# Editing an antibody Fv against a DUF4248 protein

The target is a DUF4248 domain-containing protein from Bacteroidaceae.

Target (residues unprefixed): MIQEEKAFIIKAYDKAELAELYSPGRTAAAALQTLYRWMQRNMPLQKELNEAGYNKYRHSFLKHEVAIIVKHLGEP

Starting Fv (heavy chain H:, light chain L:, each numbered sequentially): VH: QVQLVQSGAEVKKPGASVKVSCKASGYDFTLGEMHWVRQAPGQGLEWMGYINASNGETKYNEKFRGKATMTSDTSASTAYMELSSLRSDDTAVYYCARSPFFSTGLDYWGQGTTVTVSS VL: DIVMTQSPSTLSASVGDRVTITCKASQDIDFSLAWYQQKPGKAPKLLISDAFSLESGVPSRFSGSGSGTEFTLTISSLQPDDFATYFCQQGGEEPYTFGQGTKLEIK

A model of the two together, with the target as the first chain:
């Protein structure tokens, strides 16, 4: 039986969960470090998240924040 | 290069107030947060709160609610912390320290401002 | 408030030793932990953010590990410049509390 590849869905994600989607097969720590490095280098992404009220102390990205991240980095 | 330069030492009497400044340079002041951390003589570090310079949003350690007021002037790239109704146990070194947009670590610190409260 | 408990409170060691300092959180903070070094009369210096990420300019003999509630800072071969007080700080939940500190002294 062939399983369909699951499409990426824009929704709220735990930060480690989203990071692991962008870096499959990595530990949560390594995936997070990689995702943050990419986002830290992307100034337009930072400014848009800032305007959207992003809270870096929250353990998850909200749906609209994920949409912004995907807009700038592409889908995982 | 990122620099945080704080205002000079202050000697105050009980009941007075003090406003400490922290001038930032070398980065976009509106990204990330400016935190304030105190260190009483011979003691450890105590997180007081932060301000987001882009929108003025503040978060306070409940211990300092009503004691500390954090503000910023984006055009001057300067954060401020005012301490009111000073008591002798407010004697400490007060640091400003920034966190970058995606990290919670405080990667650059001011030199510290010593506030001494004595009668 | 999340209580951050460091151990040991004081550590005596010699140049060249491998040193490990631990930090325990009273509740799960995932990877939201930073390590700082402080020398007398100076501001703290960030060594490690997000439990593992070594800050630019920090010597590679420093490393961090752990997640959840237990974290370690390791200095693989102690140098004279490393005698200082070390603090951890959690970023999981307000207030973003520090550990009480670990003083690393020359033996």
């Amino acid at each position: 039986m062939i399983q369909e590849e699951k499409a990426f869905i824009i929704k709220a994600y735990d930060k480690a969960e989203l990071a692991e989607l962008y870096s499959p097969g990595r530990t949560a720590a390594a995936a997070l470090q990689t995702l943050y490095r990419w986002m830290q280098r992307n100034m337009p992404l930072q400014k848009e998240l800032n305007e959207a009220g992003y809270n870096k102390y929250r353990h998850s990205f909200l749906k609209h924040e994920v949409a912004i991240i995907v807009k700038h980095l592409g889908e995982p | 290069q990122v620099q945080l330069v704080q205002s000079g030492a202050e000697v105050k009497k009980p009941g007075a107030s003090v406003k400490v400044s922290c001038k930032a340079s070398g980065y976009d002041f509106t990204l990330g947060e400016m935190h304030w951390v105190r260190q009483a003589p011979g003691q450890g570090l105590e997180w007081m709160g932060y301000i987001n310079a882009s929108n003025g949003e503040t978060k306070y350690n409940e211990k300092f609610r009503g004691k500390a007021t954090m503000t910023s002037d984006t055009s001057a790239s300067t954060a401020y912390m005012e301490l009111s109704s000073l008591r002798s146990d407010d004697t400490a070194v007060y640091y400003c320290a920034r966190s970058p947009f995606f990290s919670t670590g405080l990667d650059y610190w001011g030199q510290g401002t010593t506030v001494t409260v004595s009668s | 408030d999340i209580v951050m408990t460091q151990s040991p409170s004081t550590l005596s060691a010699s140049v060249g030793d491998r040193v490990t300092i631990t930090c325990k959180a009273s509740q799960d903070i995932d990877f939201s932990l930073a390590w700082y070094q402080q020398k007398p009369g100076k501001a703290p210096k960030l060594l490690i953010s997000d439990a593992f990420s070594l800050e630019s300019g920090v010597p590679s003999r420093f490393s961090g590990s752990g997640s959840g509630t237990e974290f370690t800072l390791t200095i693989s071969s102690l140098q004279p410049d490393d005698f200082a007080t070390y603090f951890c700080q959690q970023g999981g939940e307000e207030p973003y509390t520090f550990g009480q500190g670990t003083k690393l002294e020359i033996k």

However plausible, all structures and binding effects here are computed, not measured.

## Step 1

L:S53, in CDR-L2, hydrogen-bonds to target Q33. What does L:S53K do?

The ranking hardly moves, and the starting Fv remains the parent sequence. Lysine rests against Q33 without the hydrogen bond, which suggests that this bond contributes little.

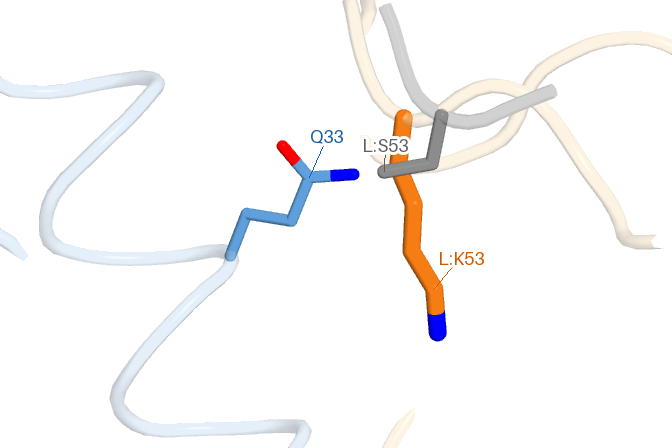
L:S53K beside Q33, with the old side chain gray, the new one orange and the target blue. Each close-up shows one of several predicted models, with close polar atoms joined by dashes; only those that persist from model to model count as bonds in the text.

## Step 2

H:L31 in CDR-H1 lies against M43, Q46 and N50, while L:F52 in CDR-L2 touches A29. How does H:L31P/L:F52P fare?

It ranks about level with the parent sequence and is dropped. L:P52 still reaches A29, but H:P31 makes no lasting target contact. A new hydrogen bond from H:E33 to Y57 may offset that loss.

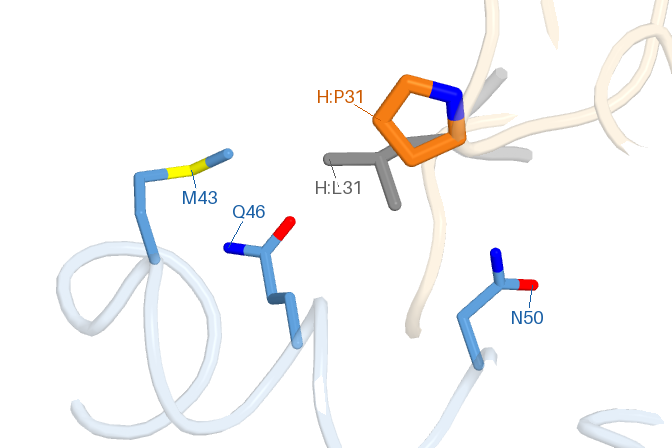
H:L31P with target M43, Q46 and N50.

## Step 3

H:T104 in CDR-H3 sits against Y57, a target loop residue. What follows from H:T104I?

The calculation favors it, making it the parent sequence. Isoleucine keeps the contact, probably offering the ring a better nonpolar surface. Meanwhile H:E33 trades its K56 salt bridge for a hydrogen bond to Y57, and H:S54 loses its bond to N50.

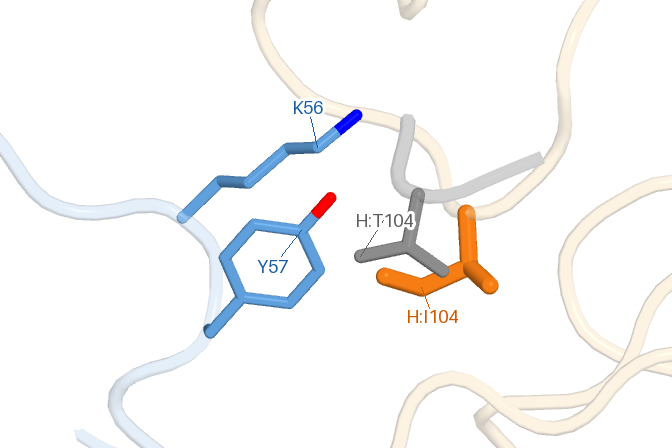
H:T104I with target K56 and Y57.

## Step 4

H:M34 in CDR-H1 has no consistent target contact, and H:S54 in CDR-H2 now only grazes N50. How does H:M34I/H:S54Y compare?

This variant is expected to be a stronger binder, and both edits are kept. H:Y54 lies against N50 and E51, while H:I34 stays off the interface. Tyrosine's longer reach is a plausible explanation, although neither edit is tested alone.

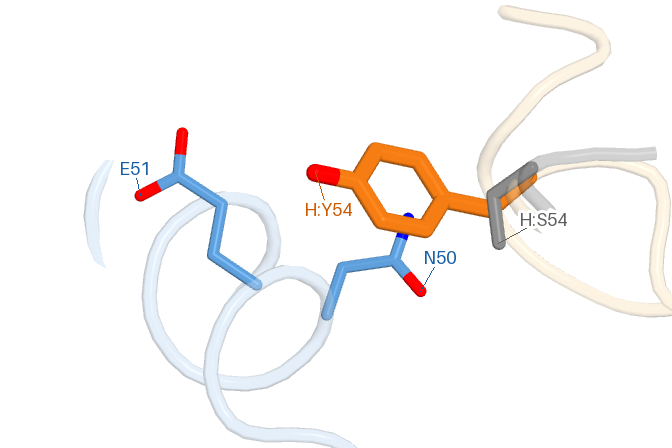
H:S54Y with target N50 and E51.

## Step 5

H:D28 in CDR-H1 forms a salt bridge with K47, and H:S99 in CDR-H3 hydrogen-bonds to K56. What is the effect of H:D28N/H:S99T?

The pair ranks worse and is discarded. Threonine keeps the K56 bond and adds packing, but neutral H:N28 lets go of K47, and H:E33 loses its hold on Y57. Either loss could contribute.

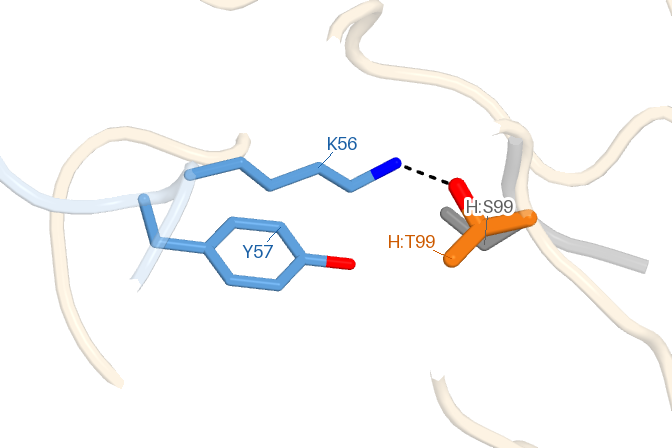
H:S99T with target K56 and Y57.

## Step 6

H:F101 in CDR-H3 contacts target Q46, L49, N50 and Y54, and L:F52 touches A29. Where does H:F101M/L:F52E rank?

It ranks better and becomes the parent sequence. Methionine retains only Q46 and N50, glutamate still meets A29, and H:L31 slips away from K47 and N50. These reduced contacts do not explain the gain, which could come from either edit.

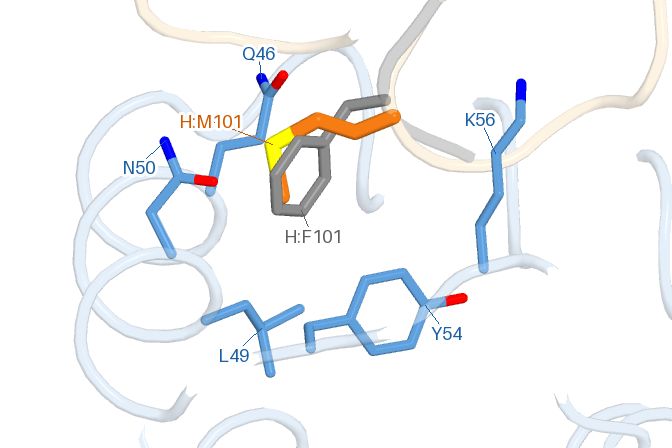
H:F101M with target Q46, L49, N50, Y54 and K56.

## Step 7

H:T30 in CDR-H1 makes a backbone hydrogen bond to N50. Does H:T30Q matter?

The calculation is essentially indifferent, so threonine stays. Glutamine makes the same bond, presumably because a main-chain interaction depends little on the side chain.

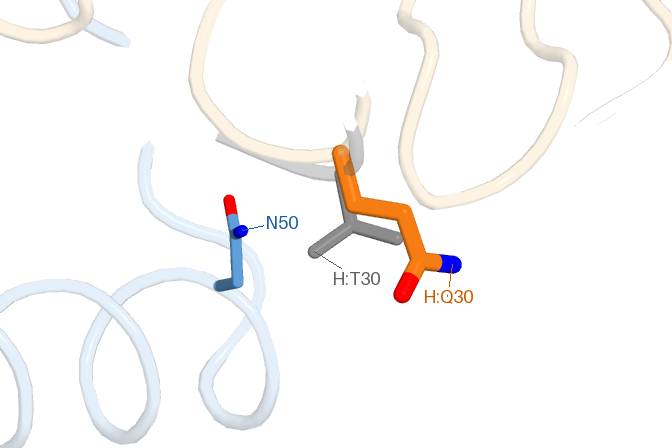
H:T30Q with target N50.

## Step 8

H:F102 in CDR-H3 nestles among target Y36, M39, Q40, Q46, L49 and Y54. L:F31 in CDR-L1 brushes L32, and L:S53 touches and hydrogen-bonds to Q33. What happens with H:F102Q/L:F31R/L:S53D?

The result is expected to be a much weaker binder, and the parent sequence stands. H:Q102 holds only Y36 and M39, L:R31 skims A28, A29 and L32, and L:D53 meets Q33 without the bond. A polar amide probably fills the largely hydrophobic pocket poorly, though the light-chain edits may share the cost.

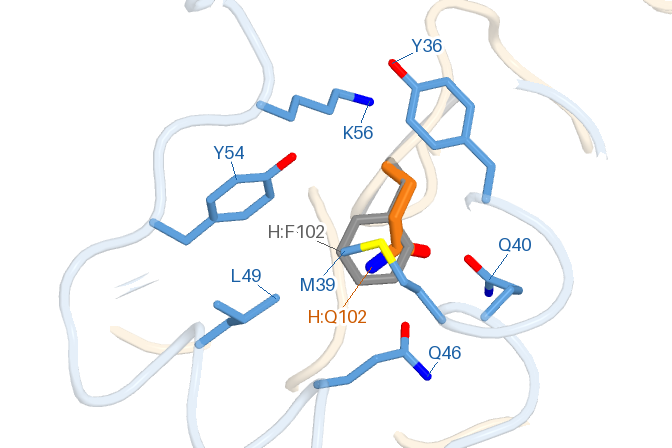
H:F102Q with target Y36, M39, Q40, Q46, L49 and Y54.

## Step 9

H:L31 now touches M43 and Q46, L:F31 brushes L32, and L:G92 in CDR-L3 has no regular target partner. How is H:L31F/L:F31L/L:G92Y judged?

It is favored by the calculation, and all three edits enter the parent sequence. H:F31 adds K47 to the leucine's contacts, L:L31 settles against A28 and A29, and L:Y92 reaches H59. Better surface fit is the likely reason, but the individual contributions cannot be separated.

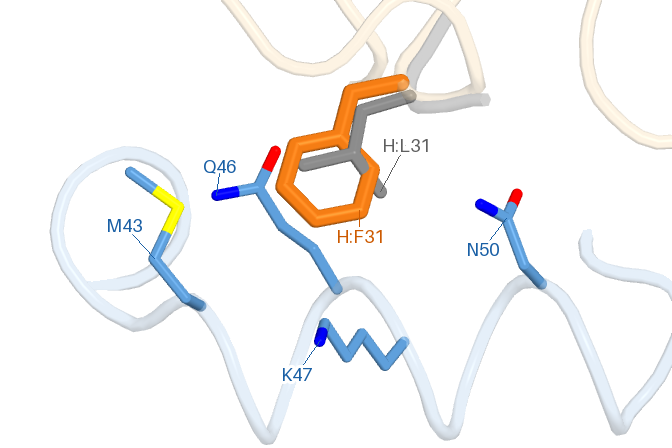
H:L31F with target M43, Q46, K47 and N50.

## Step 10

H:F102 fills its pocket, while in CDR-L2, L:D50 leans on Y36 and L:E52 on A29. What comes of H:F102E/L:D50S/L:E52K?

It ranks far worse and is set aside. H:E102 keeps Y36, M39 and Q40 but loses target Q46, L49 and Y54. L:S50 scarcely reaches Y36, and L:K52 still contacts A29. Burying a charge in place of a ring is probably costly, although the accompanying edits leave the cause uncertain.

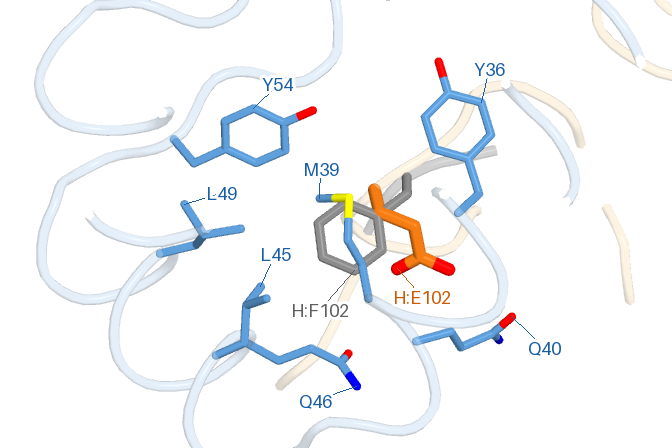
H:F102E with target Y36, M39, Q40, L45, Q46, L49 and Y54.

## Step 11

In CDR-H1, H:E33 and H:H35 both hydrogen-bond to Y57, and the glutamate also lies against it. How does H:E33M/H:H35L perform?

The calculation disfavors it, so neither edit is kept. Methionine still touches Y57 and leucine only just reaches it, with both bonds gone. H:S99 picks up a bond to Y57, apparently too little to replace the tyrosine's polar partners.

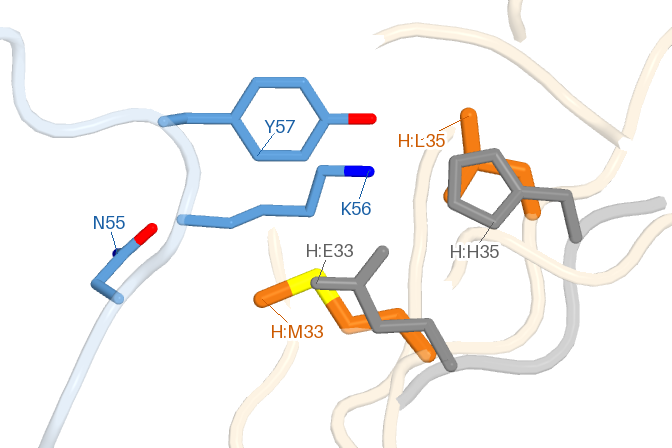
H:E33M/H:H35L with target N55, K56 and Y57.

## Step 12

H:Y54 covers N50 and E51, and H:M101 contacts Q46 and N50. What is predicted for H:Y54H/H:M101I?

A much weaker binder is expected, leaving the parent sequence unchanged. The smaller histidine loses E51, while isoleucine keeps Q46 but exchanges N50 for target Y54. Shorter reach at one position and awkward β-branching at the other are both possible causes.

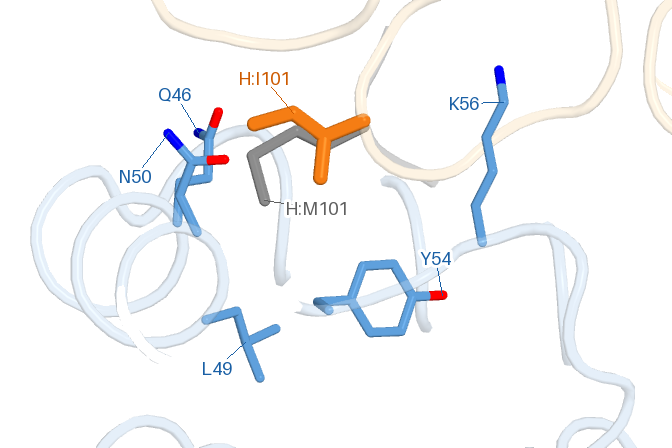
H:M101I with target Q46, L49, N50, Y54 and K56.

## Step 13

H:F31 rests on M43, Q46 and K47, and H:E33 touches and hydrogen-bonds to Y57. What does H:F31S/H:E33D change?

The design ranks far worse and is rejected. Serine merely grazes Q46 and N50, as aspartate does K56 and Y57. Since proline at H:31 shed contacts without a net penalty in step 2, the shortened acid may matter more, but the different backgrounds make that tentative.

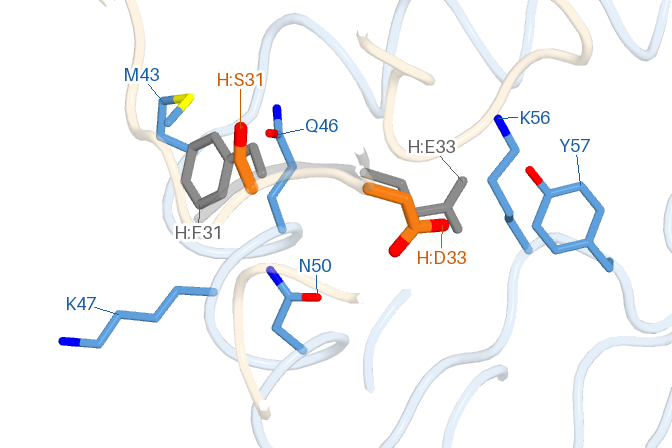
H:F31S/H:E33D with target M43, Q46, K47, N50, K56 and Y57.

## Step 14

H:P100 in CDR-H3 makes a backbone hydrogen bond to K56. How does H:P100V turn out?

It is strongly disfavored by the calculation, so proline stays. Valine keeps the bond and adds contact with Q40, and H:E33 regains its K56 salt bridge, so the contacts do not account for the drop. Proline may hold the loop in a shape that suits the target.

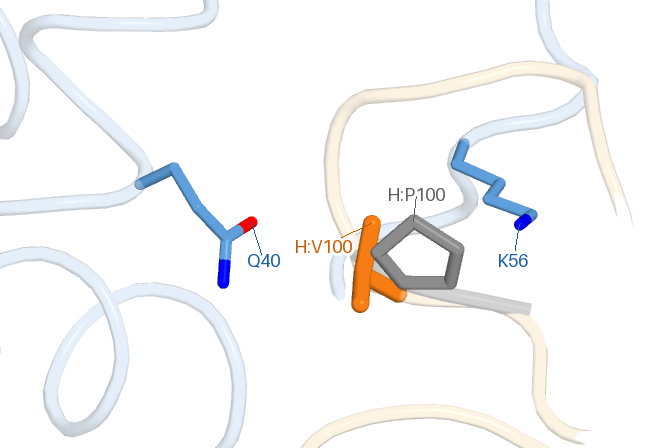
H:P100V with target Q40 and K56.

## Step 15

H:F102 is surrounded by target Y36, M39, Q40, Q46, L49 and Y54. What does the added hydroxyl of H:F102Y do?

The variant ranks worse and is not adopted. Tyrosine keeps those neighbors and hydrogen-bonds to Q46, but H:E33 loses Y57 and L:D50 loses Y36. Accommodating the hydroxyl may shift the binder at the expense of other contacts.

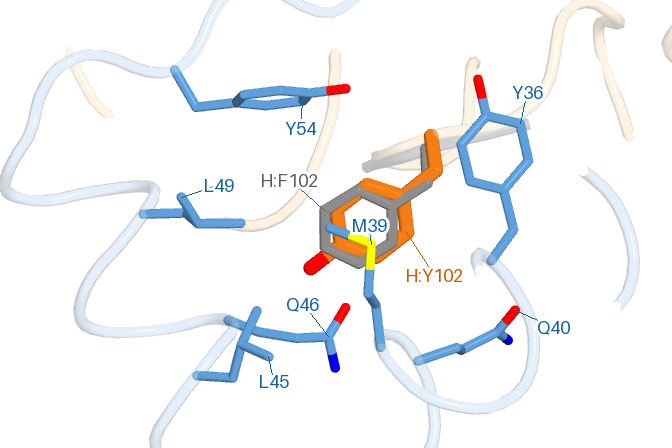
H:F102Y with target Y36, M39, Q40, L45, Q46, L49 and Y54.

## What this target wants from a binder

The best design comes from step 9 and ranks far better than the start. It carries H:L31F/H:M34I/H:S54Y/H:F101M/H:T104I and L:F31L/L:F52E/L:G92Y.

Final sequence: VH: QVQLVQSGAEVKKPGASVKVSCKASGYDFTFGEIHWVRQAPGQGLEWMGYINAYNGETKYNEKFRGKATMTSDTSASTAYMELSSLRSDDTAVYYCARSPMFSIGLDYWGQGTTVTVSS VL: DIVMTQSPSTLSASVGDRVTITCKASQDIDLSLAWYQQKPGKAPKLLISDAESLESGVPSRFSGSGSGTEFTLTISSLQPDDFATYFCQQGYEEPYTFGQGTKLEIK

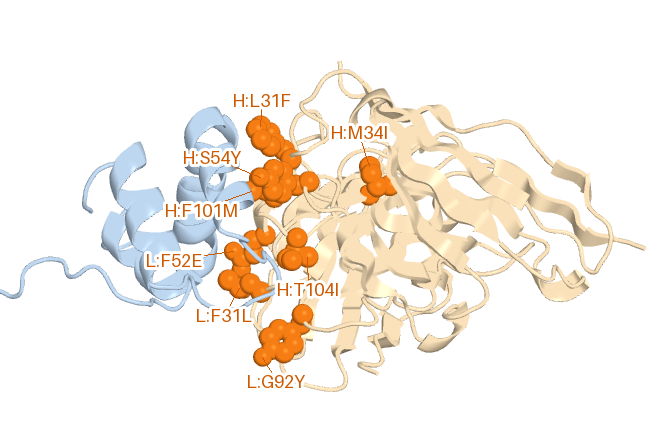
The final complex, with the target pale blue, the binder pale orange and side chains that differ from the start as orange spheres.

The predictions favor a CDR-H3 with phenylalanine at H:102 in the pocket around target Y36, M39 and L49, proline at H:100 beside K56, and nonpolar isoleucine at H:104 against Y57. Single edits support each choice.

On the less direct evidence of combined edits, they favor H:E33 and H:H35 as hydrogen-bonding partners for Y57, flexible methionine at H:101, and aromatic rings at H:31 and H:54 along the helical surface from M43 to E51. In the light chain, they lean toward leucine at L:31 against A28 and A29, and tyrosine at L:92 against H59.

They argue against polar or charged groups at H:102, replacing H:P100 with valine, and shortening or removing the polar side chains around Y57. An added contact alone does not guarantee stronger predicted binding.